Design review of a nanobody against a bacterial cupin domain

The target is a bacterial cupin domain-containing protein, and the sequence used may be one domain of it. The site is a patch of strands and adjoining loops, approached by a 122-residue nanobody. Every structure and binding outcome here is computed, and none is measured in an experiment.

Target sequence: MQYLNQAKSMIRKRPVPGLEGTMIHGESMTVASWTFVAGTALPEHSHPHEQIALVVEGELELTIGGDLHVLRSGDAAVIPGGTPHSARAVTICRVMDTFHPVREDFR

Starting nanobody: QVQLQESGGGLVQAGGSLRLSCAASGRNFEIAIMGWFRQAPGKEREFVAAVFWEDGEAYNADSVKGRFTISRDNAKNTVSLQMNSLKPEDTAVYYCAALVQSTVTGRWKLYWGQGTQVTVSS

Numbering is sequential along each chain, with no antibody scheme. The site includes nonpolar Val37, Ala38 and Ile92, a loop through Pro17 and Gly18, and charged Arg12, Arg14, Glu20 and Glu57. Each mutant is made from and compared with the baseline, the best design so far, which is initially the starting nanobody.

The first edit is F52L in CDR2, where the binder's Phe52 rests against target Arg14, Gly18, Glu20, Thr35 and Val37. If tested, this mutant should come out about level with the baseline. Leu52 keeps only the contact with Val37, which suggests that the ring's wider reach adds little. Phe52 stays.

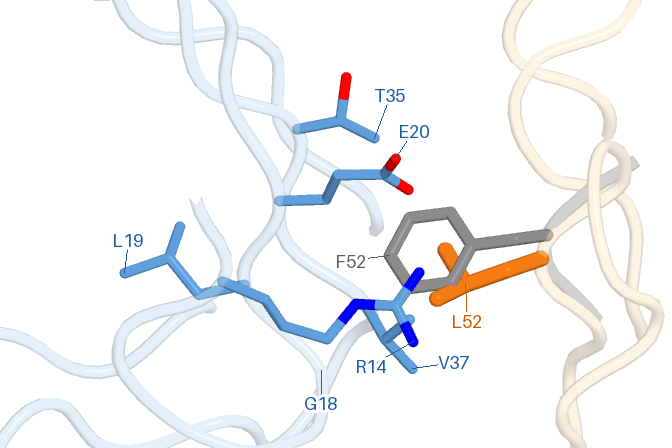
F52L beside target Arg14, Glu20, Thr35 and Val37, with the old side chain gray, the new one orange and target residues blue. The close-ups each come from a single predicted structure, whose polar contacts are dashed; a bond that most other predictions lack is treated as absent in the text.

F52W puts a larger ring in place of the same phenylalanine. Versus the baseline, it is predicted to bind about equally well. Trp52 trades target Arg14 for Leu19 and keeps the other contacts, apparently an even exchange. The edit is not kept.

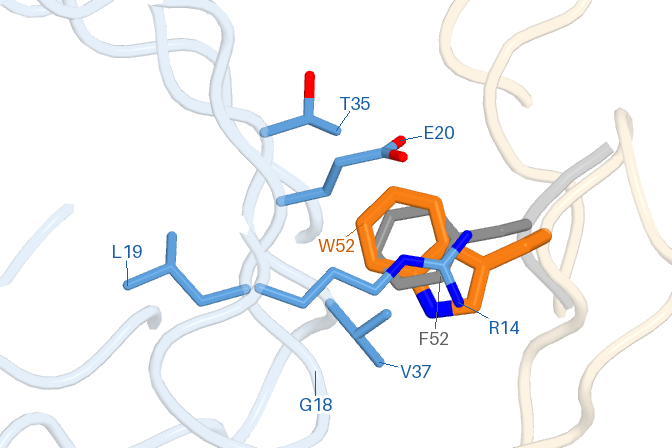
F52W with target Gly18, Leu19, Glu20, Thr35 and Val37.

L99F enlarges a CDR3 leucine that lies against target Glu57 and Ile92. The computed call is weakened binding, so Leu99 stays. The mutant has no reliable placement on the target, perhaps because a rigid ring fits poorly in the space that leucine fills.

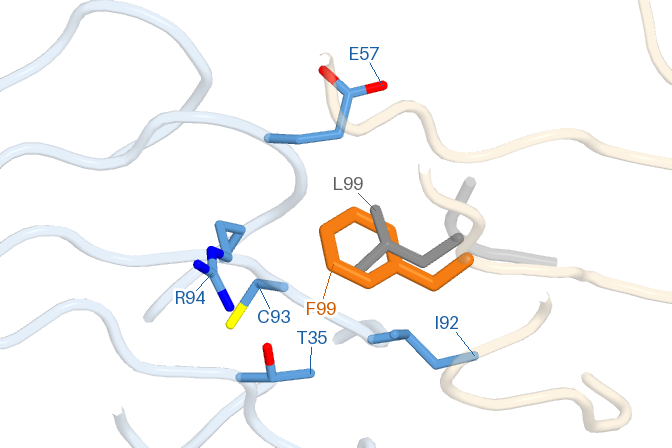
L99F with target Thr35, Glu57, Ile92 and Arg94.

I33L shifts the branch point of a CDR1 side chain that touches target Thr35, Val37 and Ile92. It leaves the nanobody a stronger predicted binder and joins the baseline. Leu33 touches the same residues, so the contacts alone do not explain the gain. Its shape may simply suit this largely nonpolar patch better.

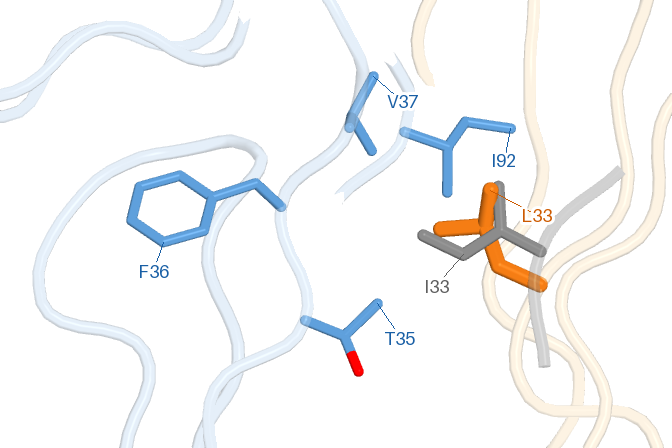
I33L with target Thr35, Phe36, Val37 and Ile92.

F52Y adds a hydroxyl to the binder's Phe52, which in this baseline touches target Leu19 as well as its earlier partners. If tested, the mutant should fall behind the baseline, and it is dropped. Its bound position is uncertain. One possibility is that the hydroxyl lands where it lacks room or a hydrogen-bond partner.

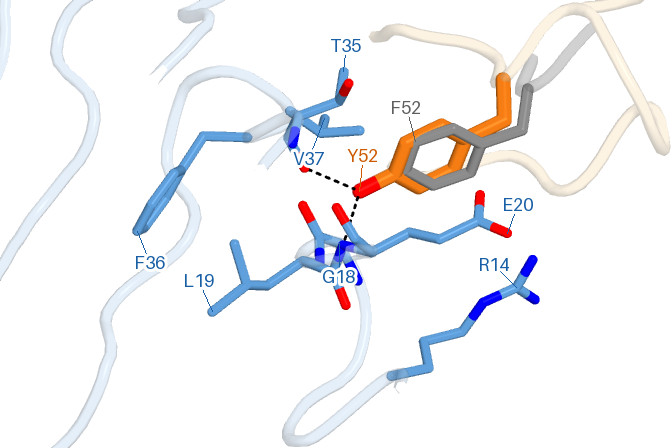
F52Y with target Gly18, Leu19, Glu20, Thr35 and Val37.

E30N removes the charge from a CDR1 glutamate that has no lasting contact with the target. Against the baseline, it is expected to bind about as well, and it is not adopted. Asn30 also fails to engage the target. Elsewhere, binder Asp55 now sits near the like charge of target Glu20, at no evident net cost.

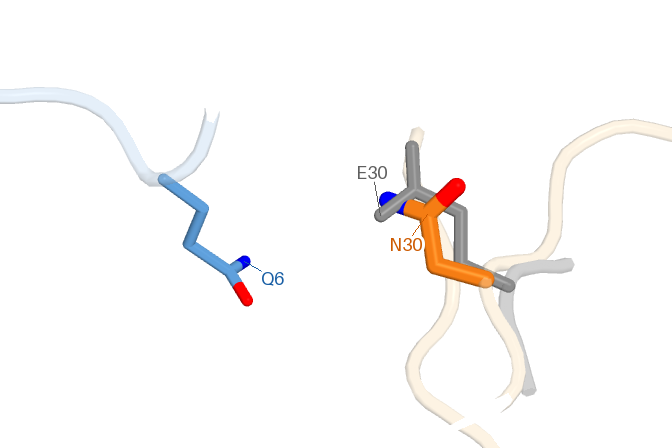
E30N with target Gln6.

E30H replaces that same glutamate with histidine. The predicted binding is essentially unchanged, and Glu30 stays. His30 finds no regular partner either, so this position probably lies outside the working interface.

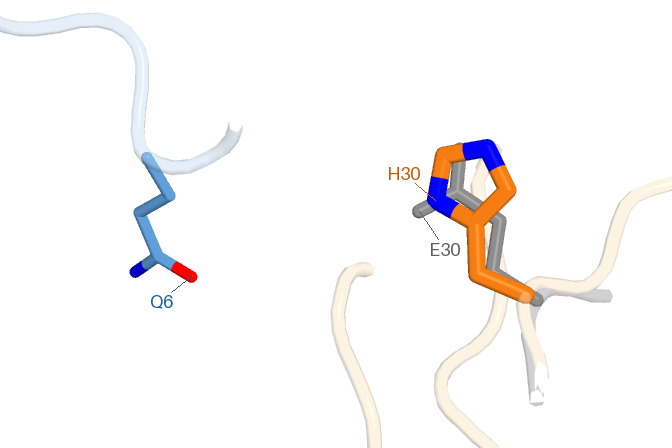
E30H with target Gln6.

The next mutant combines E54D, D55Y and Q101Y. In CDR2, Glu54 forms a salt bridge with target Arg12 while lying near target Glu20, and Asp55 pairs with target Arg14. The binder's Gln101 only grazes target Gln6. Together the edits leave a weaker predicted binder and are discarded. No dependable complex emerges. Losing the Asp55 salt bridge may contribute, but the three effects cannot be separated.

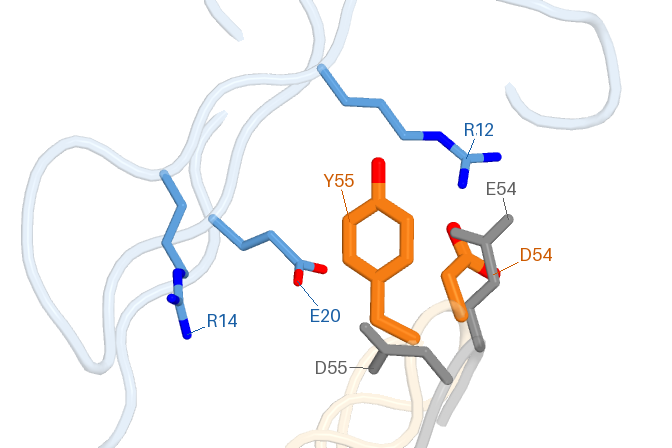
D55Y and E54D with target Arg12, Arg14 and Glu20.

E54K reverses the charge of the binder glutamate paired with target Arg12. In a test, it should finish roughly even with the baseline. Lys54 lies against Arg12 despite their shared positive charge, which suggests that the original salt bridge is worth little overall, possibly because nearby target Glu20 offsets it. Glu54 is retained.

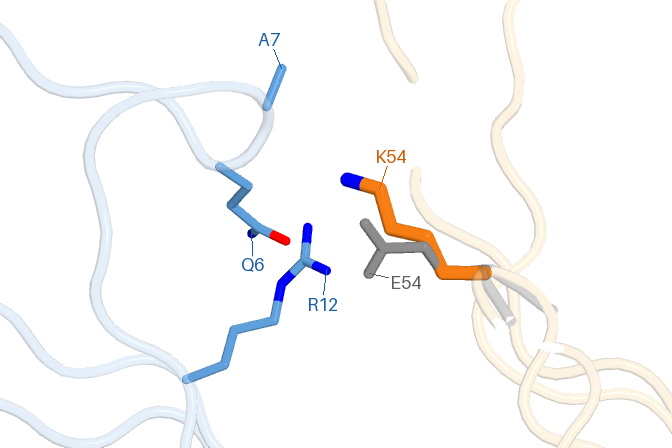
E54K with target Gln6, Ala7 and Arg12.

Y59F removes the hydroxyl from a CDR2 tyrosine that contacts target Pro17, Gly18 and Val37 and hydrogen-bonds to the Gly18 backbone. Versus the baseline, it is predicted to bind far worse, so Tyr59 stays. The mutant cannot be placed with confidence. Since only the hydroxyl differs, a likely explanation is that its hydrogen bond helps seat the ring on this target loop.

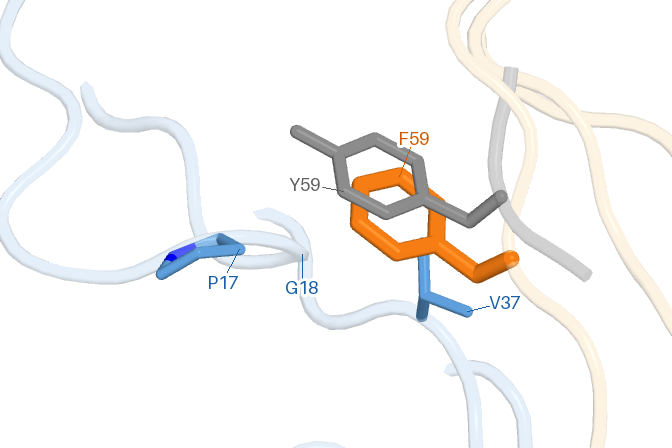
Y59F with target Pro17, Gly18 and Val37.

A50D, F52T and Q101Y come together. The binder's Ala50, in CDR2, touches target Val37, Phe52 covers that valine and the surface around Gly18, and Gln101 brushes target Gln6. The computed call is greatly weakened binding, and none of the edits is kept. There is no trustworthy structure to inspect. A carboxylate against valine and a small polar residue in place of a ring could both hurt, though neither is isolated.

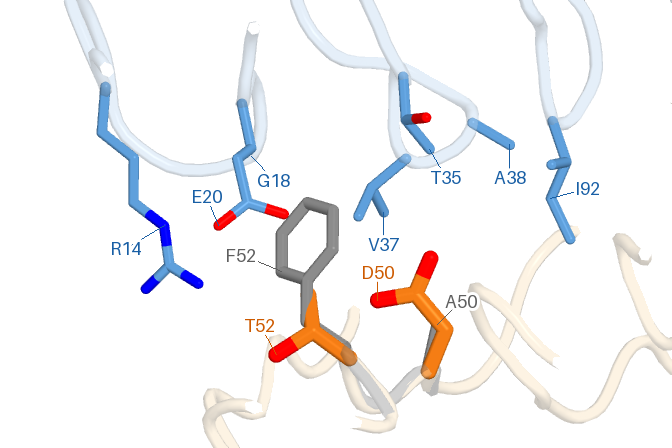
F52T and A50D laid onto the earlier design's pose, with target Gly18, Glu20, Thr35, Val37 and Ala38.

Another mutant joins A32T, F52W and Q101E. In the binder, Ala32 of CDR1 has no persistent target contact, while Phe52 and Gln101 sit as just described. These edits leave a much weaker binder in the prediction and are set aside. The bound arrangement is unresolved, and this mutant alone cannot show which edit is responsible.

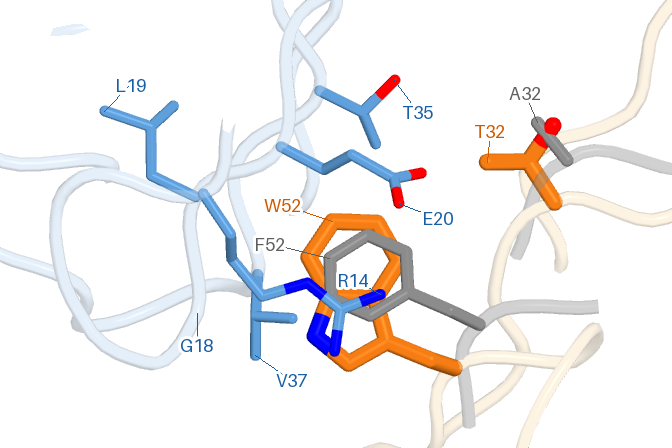
F52W and A32T with target Arg14, Gly18, Glu20, Thr35 and Val37.

F52W is then made alone on the Leu33 baseline, replacing the ring that touches target Arg14, Gly18, Leu19, Glu20, Thr35 and Val37. If tested, it should come out far behind, so Phe52 stays. No convincing bound structure appears, and tryptophan alone could account for the previous loss. The same edit is neutral alongside Ile33. Binder positions 33 and 52 both touch target Thr35 and Val37, so Leu33 may leave less room for a larger ring.

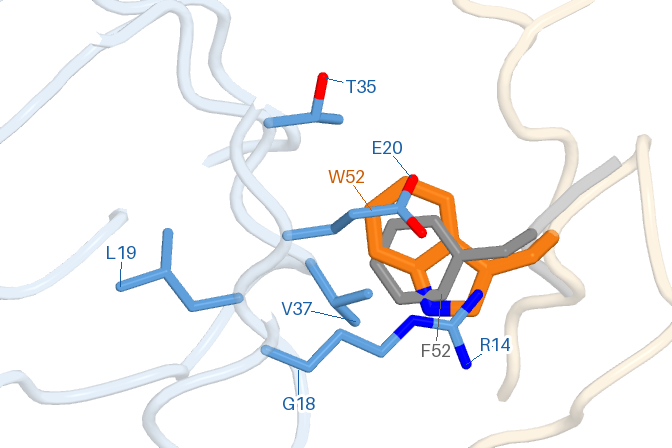
F52W with target Arg14, Gly18, Leu19, Glu20, Thr35 and Val37.

L110N changes a CDR3 leucine that rests on target Glu57 and Ile92 and makes a backbone hydrogen bond to that glutamate. Versus the baseline, it is predicted to bind better, and it is carried forward with I33L. Asn110 keeps those contacts and adds a hydrogen bond to the Ile92 backbone, while binder Tyr59 loses touch with target Val37. The gain probably comes from satisfying a backbone polar group with a side chain of similar size.

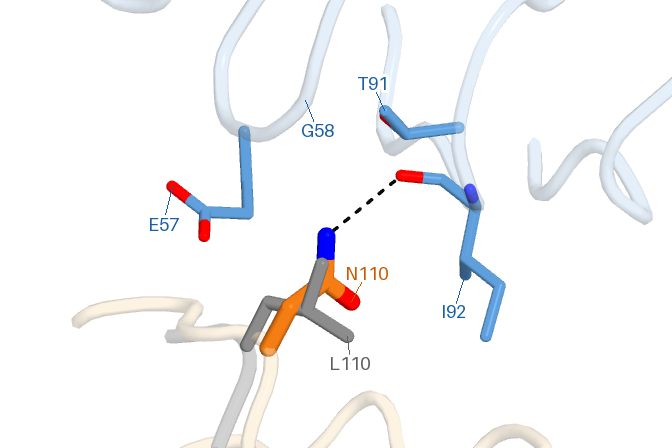
L110N with target Glu57, Gly58, Thr91 and Ile92.

N110D turns the amide that bonds to target Ile92 into a carboxylate. The call is sharply weakened predicted binding, and Asn110 stays. The new contacts cannot be read reliably. Aspartate cannot donate the side-chain hydrogen bond that asparagine probably supplies, and it would bring a negative charge next to target Glu57.

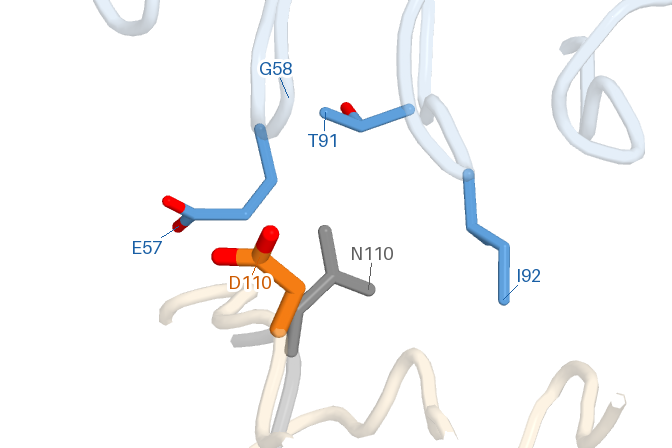
N110D with target Glu57, Gly58, Thr91 and Ile92.

F52L, E54I and D55F alter CDR2 together. In this baseline, binder Phe52 touches target Gly18, Leu19, Glu20, Thr35 and Val37, Glu54 hardly reaches target Arg12, and Asp55 forms a salt bridge with target Arg14. The edits leave the nanobody a far stronger predicted binder, and all three are kept.

Leu52 retains the ring's contacts. Ile54 lies against target Arg12, Glu20 and Gly21, and Phe55 against target Arg12, Lys13, Arg14 and Glu20. Binder Trp53, Ile54 and Phe55 all make backbone hydrogen bonds to Glu20, and binder Leu99 gains contact with target Thr35 and Arg94. Removing two acids may let the loop settle closer to Glu20, with nonpolar groups covering the carbon stems of the target's charged side chains. The credit belongs to the combination, as no edit is isolated on this baseline.

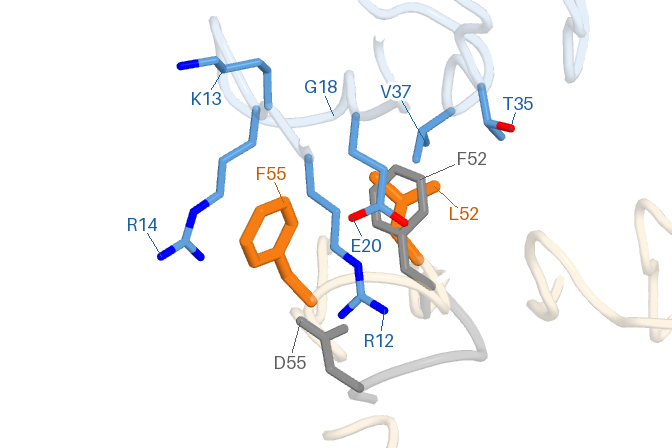
F52L and D55F with target Arg12, Lys13, Arg14, Glu20 and Val37.

The best design overall carries I33L, F52L, E54I, D55F and L110N. It is predicted to bind far better than the start, and its interface is modelled with confidence.

Final nanobody: QVQLQESGGGLVQAGGSLRLSCAASGRNFEIALMGWFRQAPGKEREFVAAVLWIFGEAYNADSVKGRFTISRDNAKNTVSLQMNSLKPEDTAVYYCAALVQSTVTGRWKNYWGQGTQVTVSS

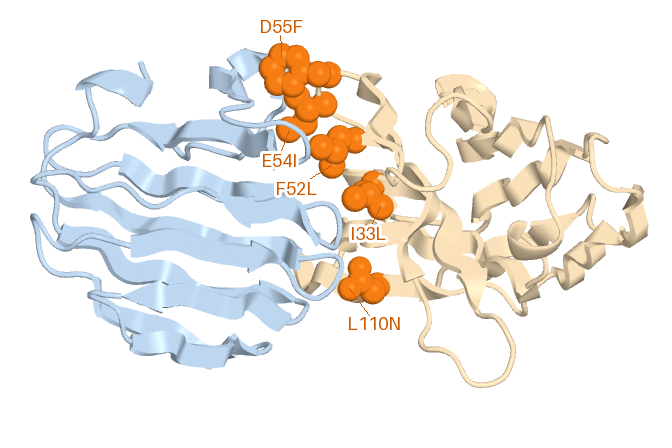
The whole final complex, with the target pale blue, the binder pale orange and the side chains that differ from the start shown as orange spheres.

The predictions favor a nonpolar core over target Val37, Ala38 and Ile92, supplied by binder Leu33, Ala50, Leu52 and Leu99 with framework Phe37 and Phe47. Binder Trp108 extends the cover to target Val56 and Arg94, although neither it nor the framework pair is varied here. Around target Arg12, Arg14 and Glu20, they favor hydrophobic Ile54 and Phe55 together with Leu52, allowing backbone hydrogen bonds while the binder's own Glu57 keeps a salt bridge to Arg14.

They also favor two polar groups on the binder: the Asn110 amide at the target's Ile92 backbone, and the Tyr59 hydroxyl by the target's Gly18 loop, although its hydrogen bond is not evident in the final complex. Binder position 30 appears to offer little. The predictions argue against phenylalanine at 59 or 99, aspartate at 110, and tyrosine or tryptophan at 52 when position 33 is leucine.